Side-chain replacements in a nanobody against a NifU domain protein

The target was the NIF system FeS cluster assembly NifU N-terminal domain-containing protein from Pseudomonadota.

Target sequence: MFSMGYSLEVQQRFHSPQRVGEFAAGTPGLVTGEAEDRTLNVWVRVQVQVVGTVIRSVRYRVFGCPHMLAAAGWVAEALQGRESHTMRELDVHEMREILDAPVEKLGKLLVLEDALQACWQAHFVSAQAQKGS

Starting nanobody, numbered sequentially along the chain: QVQLVESGGGLVQPGGSLRLSCAASGSGYFFAALGWYRQAPGEQRESVASMDEDGYTYYADSVKGRFTISRDNAKNTVALQMNSLKPEDTAVYYCHALAYRGLDQFHYWGQGTQVTVSS

Backbone model:
């Protein structure tokens, strides 16, 4: 089957989003990244549970268009079970490639990348504090 | 509560035209995307056309150049102008909304309206 509307990746994730939500307060190993752009009408929050150096589980919430919901869902899936440094390595190029997203959505995808970078910074700071103690 | 009310379906000869309309209502909801999907008997539901709040539009390849989506964001209505209709366009057409109340996201579907293209 062929569709020129939303790509298959966007359609699947838009209609059946997985991992939407948040972790309970006090969840061990949790880092949170949040970003928004009011001009683009986008807000994203990503929560990552890290155990050791491995991403155990990911939850997210998005206010935005179908591409943003699909992008966040893909990111959450892609991070599951990966090394924590993957948080800094997923970028807008990968998101656009996987989703076949139009260039007009680049600015919105950068907001998601910013949320991931915030997750990484929070994790990095936490990991450095543990080493120095 | 969100309601999606569809209209405009019917029977038409090949080459004819139909216009579908959908009114979305729901106090306190923001409609981030409104669009149309269709499902023929024995087939999976497929995307036909969609428009998000930025005005970005999507069309399935099979309908490009023949169908035009339009949206009135102030009234939360979406319409699908269907021209040069073919028998393979026969399906139940569903209005779909991506909506938010606060930060909570929801997917809403209309009850469907039958479009039949037959000579």
């Amino acid at each position: 089957m062929f569709s020129m509307g939303y790509s298959l990746e966007v359609q699947q994730r838009f209609h059946s989003p997985q991992r939407v939500g948040e972790f309970a307060a006090g969840t061990p190993g949790l880092v949170t990244g949040e970003a928004e752009d009011r001009t683009l009408n986008v807000w994203v929050r990503v929560q990552v549970q890290v155990v050791g150096t491995v991403i155990r589980s990911v939850r997210y919430r998005v206010f935005g268009c179908p591409h943003m919901l699909a992008a966040a869902g893909w990111v959450a899936e892609a991070l599951q079970g990966r090394e924590s440094h993957t948080m800094r390595e997923l970028d807008v190029h990968e998101m656009r490639e996987i989703l076949d997203a139009p260039v007009e959505k680049l600015g919105k995808l950068l907001v998601l990348e910013d949320a991931l970078q915030a997750c990484w910074q929070a994790h990095f700071v936490s990991a450095q504090a543990q080493k120095g103690s | 509560q969100v309601q999606l009310v569809e209209s405009g379906g019917g029977l038409v000869q090949p080459g004819g035209s139909l216009r579908l309309s959908c009114a979305a209502s729901g106090s306190g909801y923001f409609f981030a995307a409104l669009g149309w999907y269709r499902q023929a008997p024995g087939e999976q539901r497929e995307s036909v056309a969609s428009m998000d709040e930025d005005g970005y539009t999507y069309y399935a390849d099979s309908v490009k150049g023949r169908f035009t989506i339009s949206r009135d964001n102030a009234k939360n209505t979406v319409a699908l102008q269907m021209n040069s209709l073919k028998p393979e366009d026969t399906a139940v057409y569903y209005c779909h909304a991506l909506a938010y109340r606060g930060l909570d996201q929801f997917h809403y579907w209309g009850q469907g309206t039958q479009v039949t293209v037959s000579s």

All structures and outcomes were computed, and none was tested by experiment.

The first step was L98I, in the binder's CDR3, where Leu98 lay against target Phe14 and Pro66. The replacement probably left the binder holding the target less tightly. Ile98 kept Phe14 but lost Pro66, and binder His96 lost its contact with Phe14. Isoleucine branches closer to the backbone than leucine, which may have fitted this nonpolar patch less well. The starting design remained the parent.

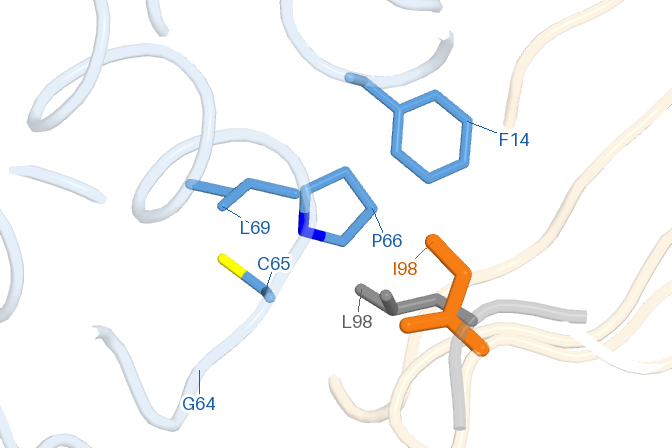
L98I near target Phe14 and Pro66, with the old side chain gray, the new one orange and target residues blue. Throughout, dashed lines are the polar contacts of just the one model drawn; some don't hold up in repeat predictions, and the text doesn't count them.

Next came L103M, at a CDR3 leucine resting on target Trp43. Predicted affinity was maintained relative to the parent. Met103 touched target Phe63 as well as Trp43, but one flexible nonpolar chain apparently served as well as the other. The parent was kept.

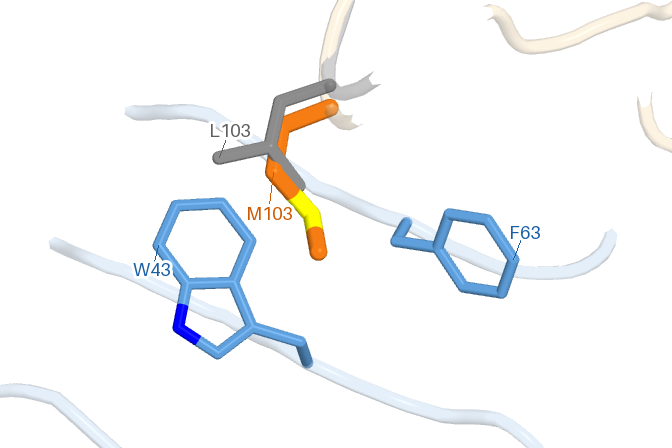
L103M beside target Trp43 and Phe63.

Step 3 combined Y59D, Y100W and G102V. In CDR3, Tyr100 packed against target Phe63 and Gly64 and hydrogen-bonded to the Gly64 backbone, while binder Tyr59 and Gly102 only grazed target Met4 and Phe63, respectively. The modelled association was on par with the parent's, so none was retained. Trp100 lay against target Asn41 and Phe63 without the hydrogen bond, Asp59 made no lasting contact, and Val102 remained marginal. Elsewhere, binder Phe30 moved from Phe63 to Asn41, Gln105 moved from target Leu69 to Phe63, and Tyr56 gained a hydrogen bond to target Glu104. Gains and losses may have cancelled.

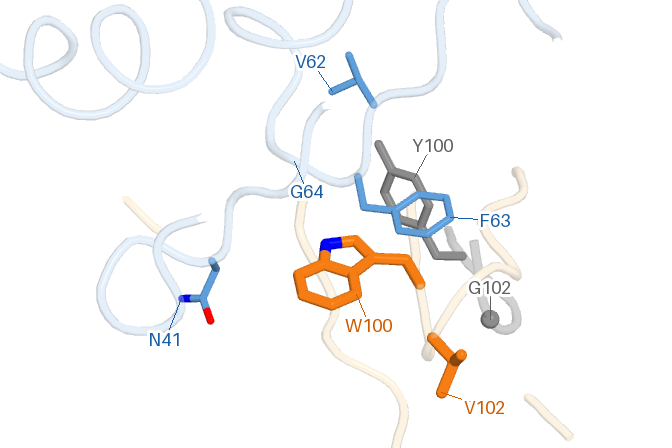
Y100W and G102V near target Asn41, Phe63 and Gly64.

D52Y replaced a CDR2 aspartate that formed a salt bridge with target Lys105. When assessed, the variant was predicted to fall far below the parent, and it was dropped. No reliable binding arrangement emerged. The loss of charge, the bulky ring, or both could have been responsible.

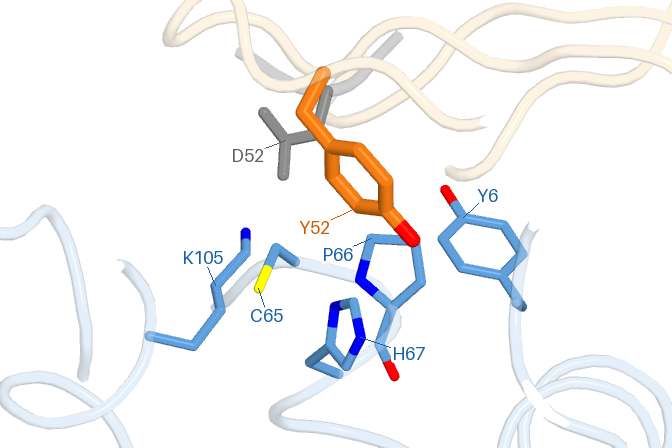
D52Y laid onto the parent's pose, near target Tyr6, Pro66 and Lys105.

D52M put a slimmer, uncharged chain in place of the same partner of target Lys105. This probably left the binder holding the target far less tightly, and it too was discarded. Again the complex could not be modelled with confidence. Since both a ring and a flexible chain fared badly, the short, negatively charged aspartate itself seemed to matter.

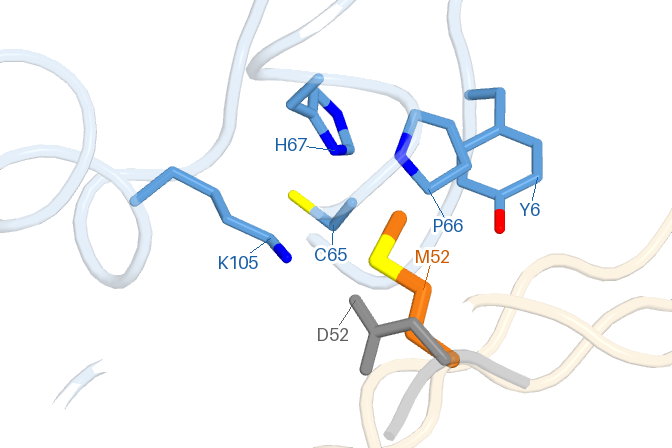
D52M near target Tyr6, Pro66 and Lys105.

Y100T removed the binder ring that lay over target Phe63 and Gly64 and bonded to the Gly64 backbone. Predicted affinity decreased sharply, and the parent stood. The variant had no dependable pose. Tryptophan had been tolerated here without that hydrogen bond, albeit alongside other replacements, so threonine probably lacked the necessary reach and aromatic surface.

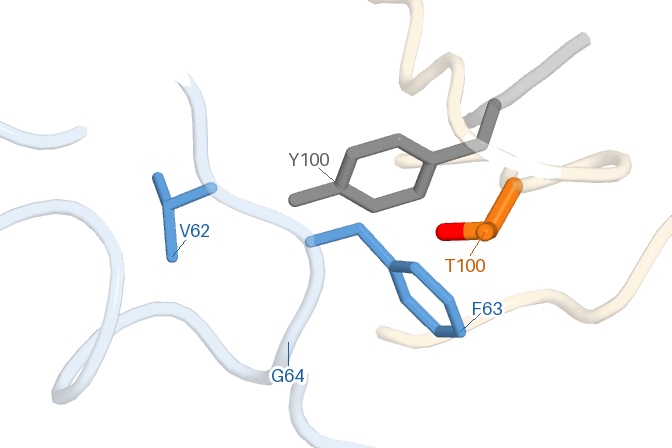
Y100T beside target Val62, Phe63 and Gly64.

In step 7, A32L enlarged a CDR1 residue that only brushed target Gly64. The computed association was favored over the parent's, and this variant became the new parent. Leu32 packed against target Phe63 and Gly64, and binder His107 gained contact with target His15. The larger nonpolar chain probably filled space that alanine had left empty.

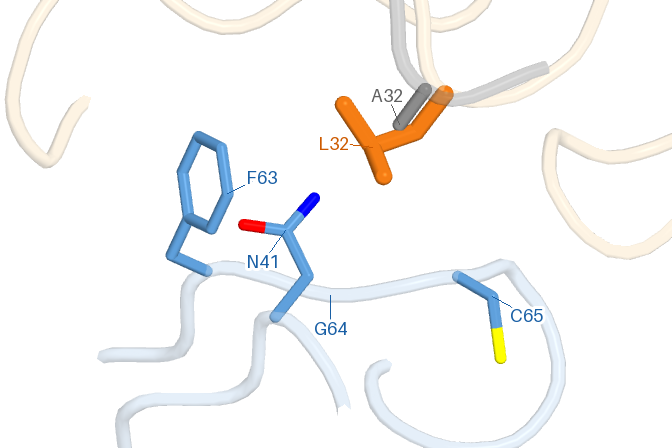
A32L near target Phe63, Gly64 and Cys65.

D54Y altered a CDR2 aspartate paired with target Lys108. On assessment, the variant was predicted to underperform the parent by a wide margin and was set aside. It could not be placed on the target with confidence. As at binder position 52, an acid facing a lysine had given way to a large neutral group, probably at the cost of charge complementarity.

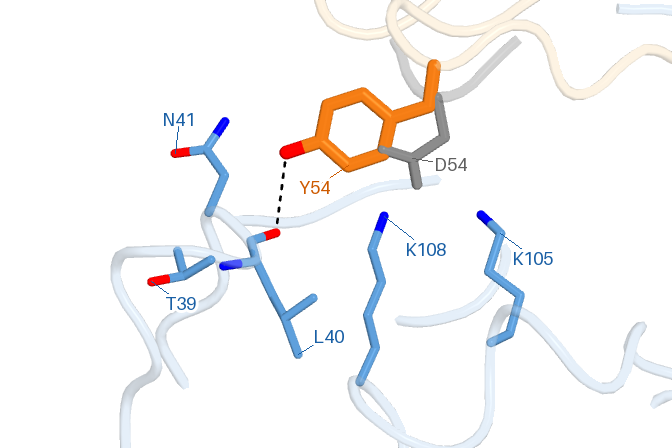
D54Y near target Asn41, Lys105 and Lys108.

H107Y changed a CDR3 histidine that lay against target Phe14 and His15 and hydrogen-bonded to the Phe14 backbone. The binder probably held the target much less tightly, so His107 stayed. No trustworthy pose was found. Tyrosine is also aromatic, but it is longer and presumably could not place its hydrogen-bonding group where histidine had.

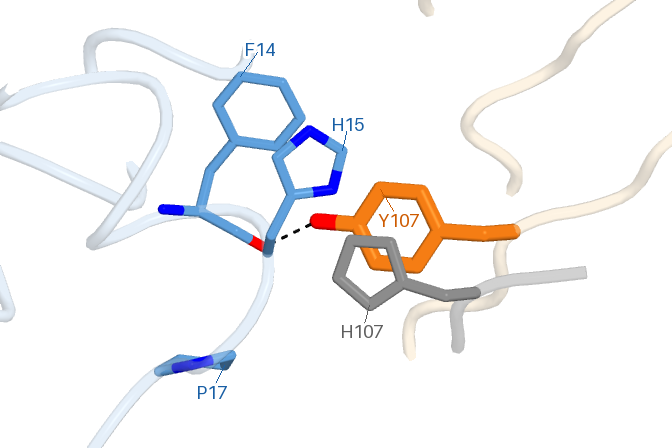
H107Y beside target Phe14, His15 and Pro17.

Step 10 combined L32S, S50P and L98I. Binder Leu32 had contacted target Phe63 and Gly64, Ser50 in CDR2 had touched target Tyr6, and Leu98 had rested on target Phe14 and Pro66. Expected affinity fell far below the parent's, and the set was rejected. Ser32 only skimmed Gly64, Pro50 had no stable partner, and Ile98 kept Phe14 alone. The binder shifted, forming new contacts with target Tyr6, Val62 and Pro66, while its Ala33 left Pro66 and its His96 left Phe14 and His15. Reduced packing was a plausible cause, although the individual effects could not be separated.

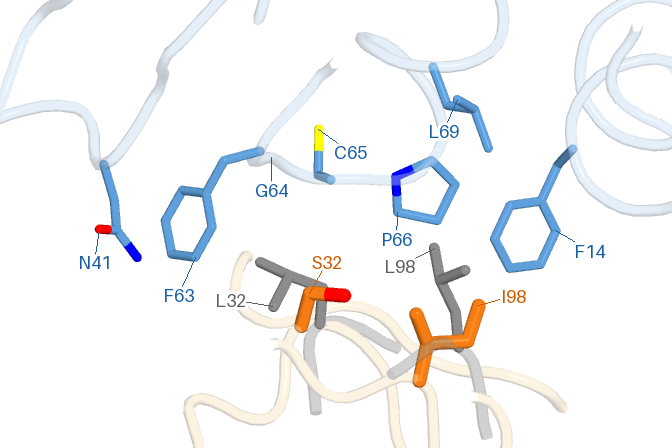
L32S and L98I near target Phe14, Phe63, Gly64 and Pro66.

L32M then exchanged the binder leucine on target Phe63 and Gly64 for methionine. The predicted association was favored over the parent's, and Met32 was carried forward. It kept both contacts and reached target Cys65. In addition, binder Asp52 gained a hydrogen bond to target Tyr6, and binder Glu53 settled against target Asn41. The longer, unbranched chain probably followed this surface more closely.

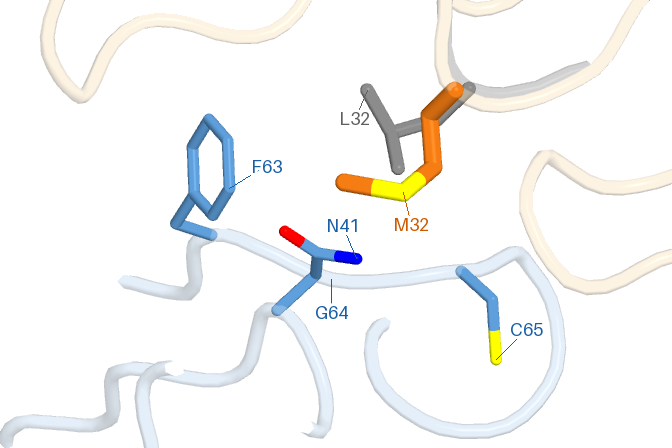
L32M near target Phe63, Gly64 and Cys65.

Step 12 joined S50Y, D52N and L103A. Binder Ser50 and Asp52 both hydrogen-bonded to target Tyr6, Asp52 also paired with target Lys105, and Leu103 lay on target Trp43. The variant was predicted to perform far worse than the parent and was not kept. Its position on the target was uncertain. Neutralizing Asp52 fitted the earlier losses at that site, but crowding by Tyr50 or lost packing at Ala103 could also have contributed.

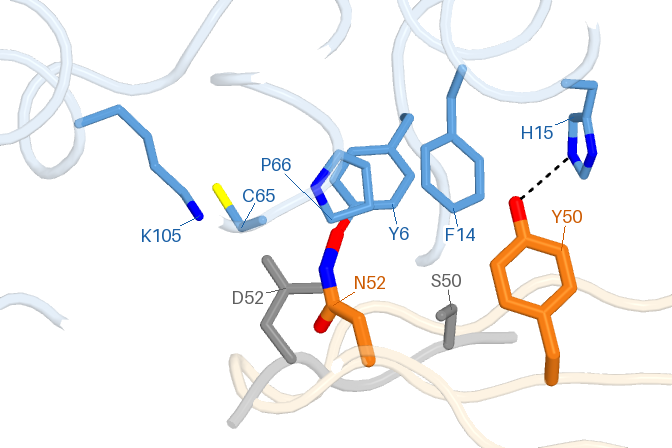
S50Y and D52N near target Tyr6, Pro66 and Lys105.

M32G removed the binder side chain spanning target Phe63, Gly64 and Cys65. This probably left the binder holding the target far more weakly, and methionine was retained. No convincing complex was obtained. Glycine offers no side chain for packing and may loosen the loop, consistent with the predicted gains from alanine to leucine to methionine.

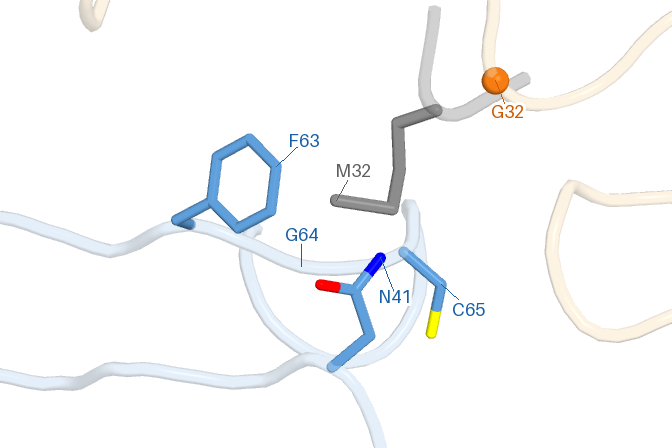
M32G near target Phe63, Gly64 and Cys65.

E53D shortened a CDR2 glutamate that packed against and hydrogen-bonded to target Asn41 and formed a salt bridge with target Lys108. Computed affinity was essentially maintained, and the parent was unchanged. Asp53 kept only the hydrogen bond. The lost salt bridge seemed dispensable, perhaps because binder Asp54 lay close to the same lysine.

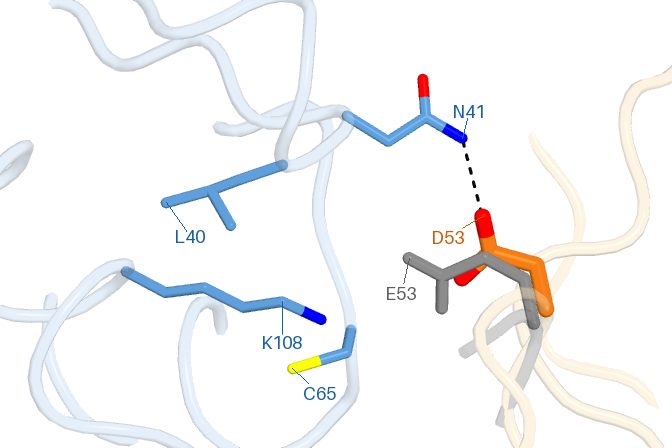
E53D beside target Asn41 and Lys108.

S50L replaced the binder serine that touched and hydrogen-bonded to target Tyr6. The modelled association was on par with the parent's, so serine stayed. Leu50 packed against Tyr6 without the hydrogen bond, and binder Asp54 lost a salt bridge to target Lys105. Nonpolar contact with the ring may have offset these losses.

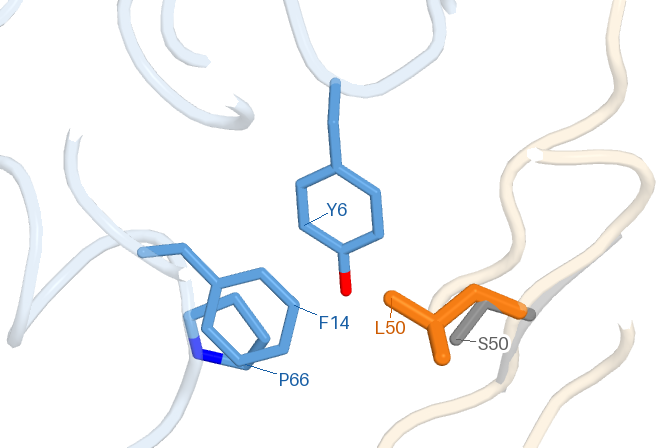
S50L near target Tyr6, Phe14 and Pro66.

Step 16 combined T57K, Y58Q and L103R. In CDR2, Thr57 had no persistent partner and Tyr58 lay against target Gly5 and Tyr6, while Leu103 in CDR3 rested on target Trp43. The variant was predicted to outperform the parent, and all three replacements were kept. Lys57 remained without a steady contact, and Gln58 preserved the tyrosine's contacts. Arg103 stayed on Trp43 and added a salt bridge to target Glu36. Binder Leu98 gained target Cys65, whereas Asp54 lost its bridge to Lys105. Arginine can lie along an aromatic ring while pairing with an acid, which offered a plausible explanation, but no replacement was tested alone.

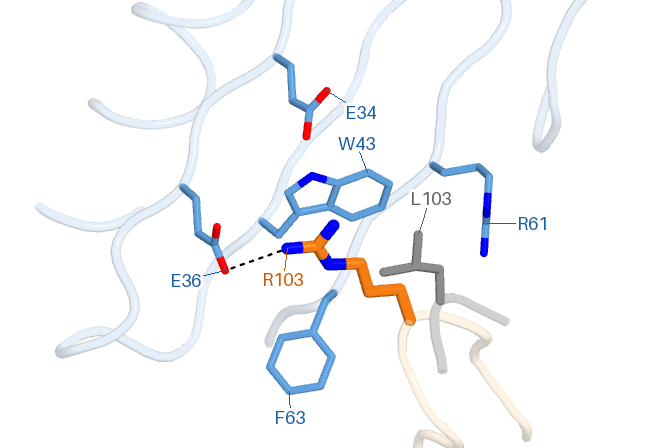
L103R near target Glu36 and Trp43.

This design was the best overall. It differed from the start by A32M, T57K, Y58Q and L103R, had a confidently modelled interface, and was predicted to bind far better.

Final sequence: QVQLVESGGGLVQPGGSLRLSCAASGSGYFFMALGWYRQAPGEQRESVASMDEDGYKQYADSVKGRFTISRDNAKNTVALQMNSLKPEDTAVYYCHALAYRGRDQFHYWGQGTQVTVSS

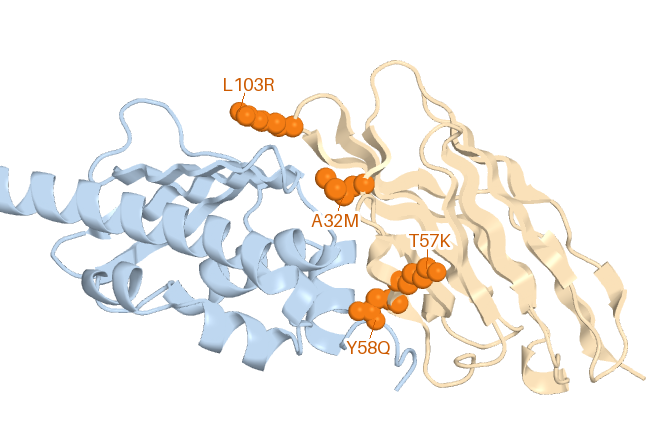
The final complex, with the target pale blue, the binder pale orange and side chains differing from the start as orange spheres.

The predictions favored a binder that covered target residues 63 to 66 with a long nonpolar chain at position 32, preferably methionine, a large aromatic at 100 and leucine at 98. They favored aspartates at binder positions 52 and 54, facing target Lys105 and Lys108, and histidine at 107 against target Phe14 and His15. Binder positions 50, 53 and 103 were more permissive, and arginine at 103, as part of the best combination, engaged both Trp43 and Glu36 of the target. The changes to avoid, on these predictions, were small side chains at 32 or 100, neutral replacements of either aspartate, isoleucine at 98 and tyrosine at 107.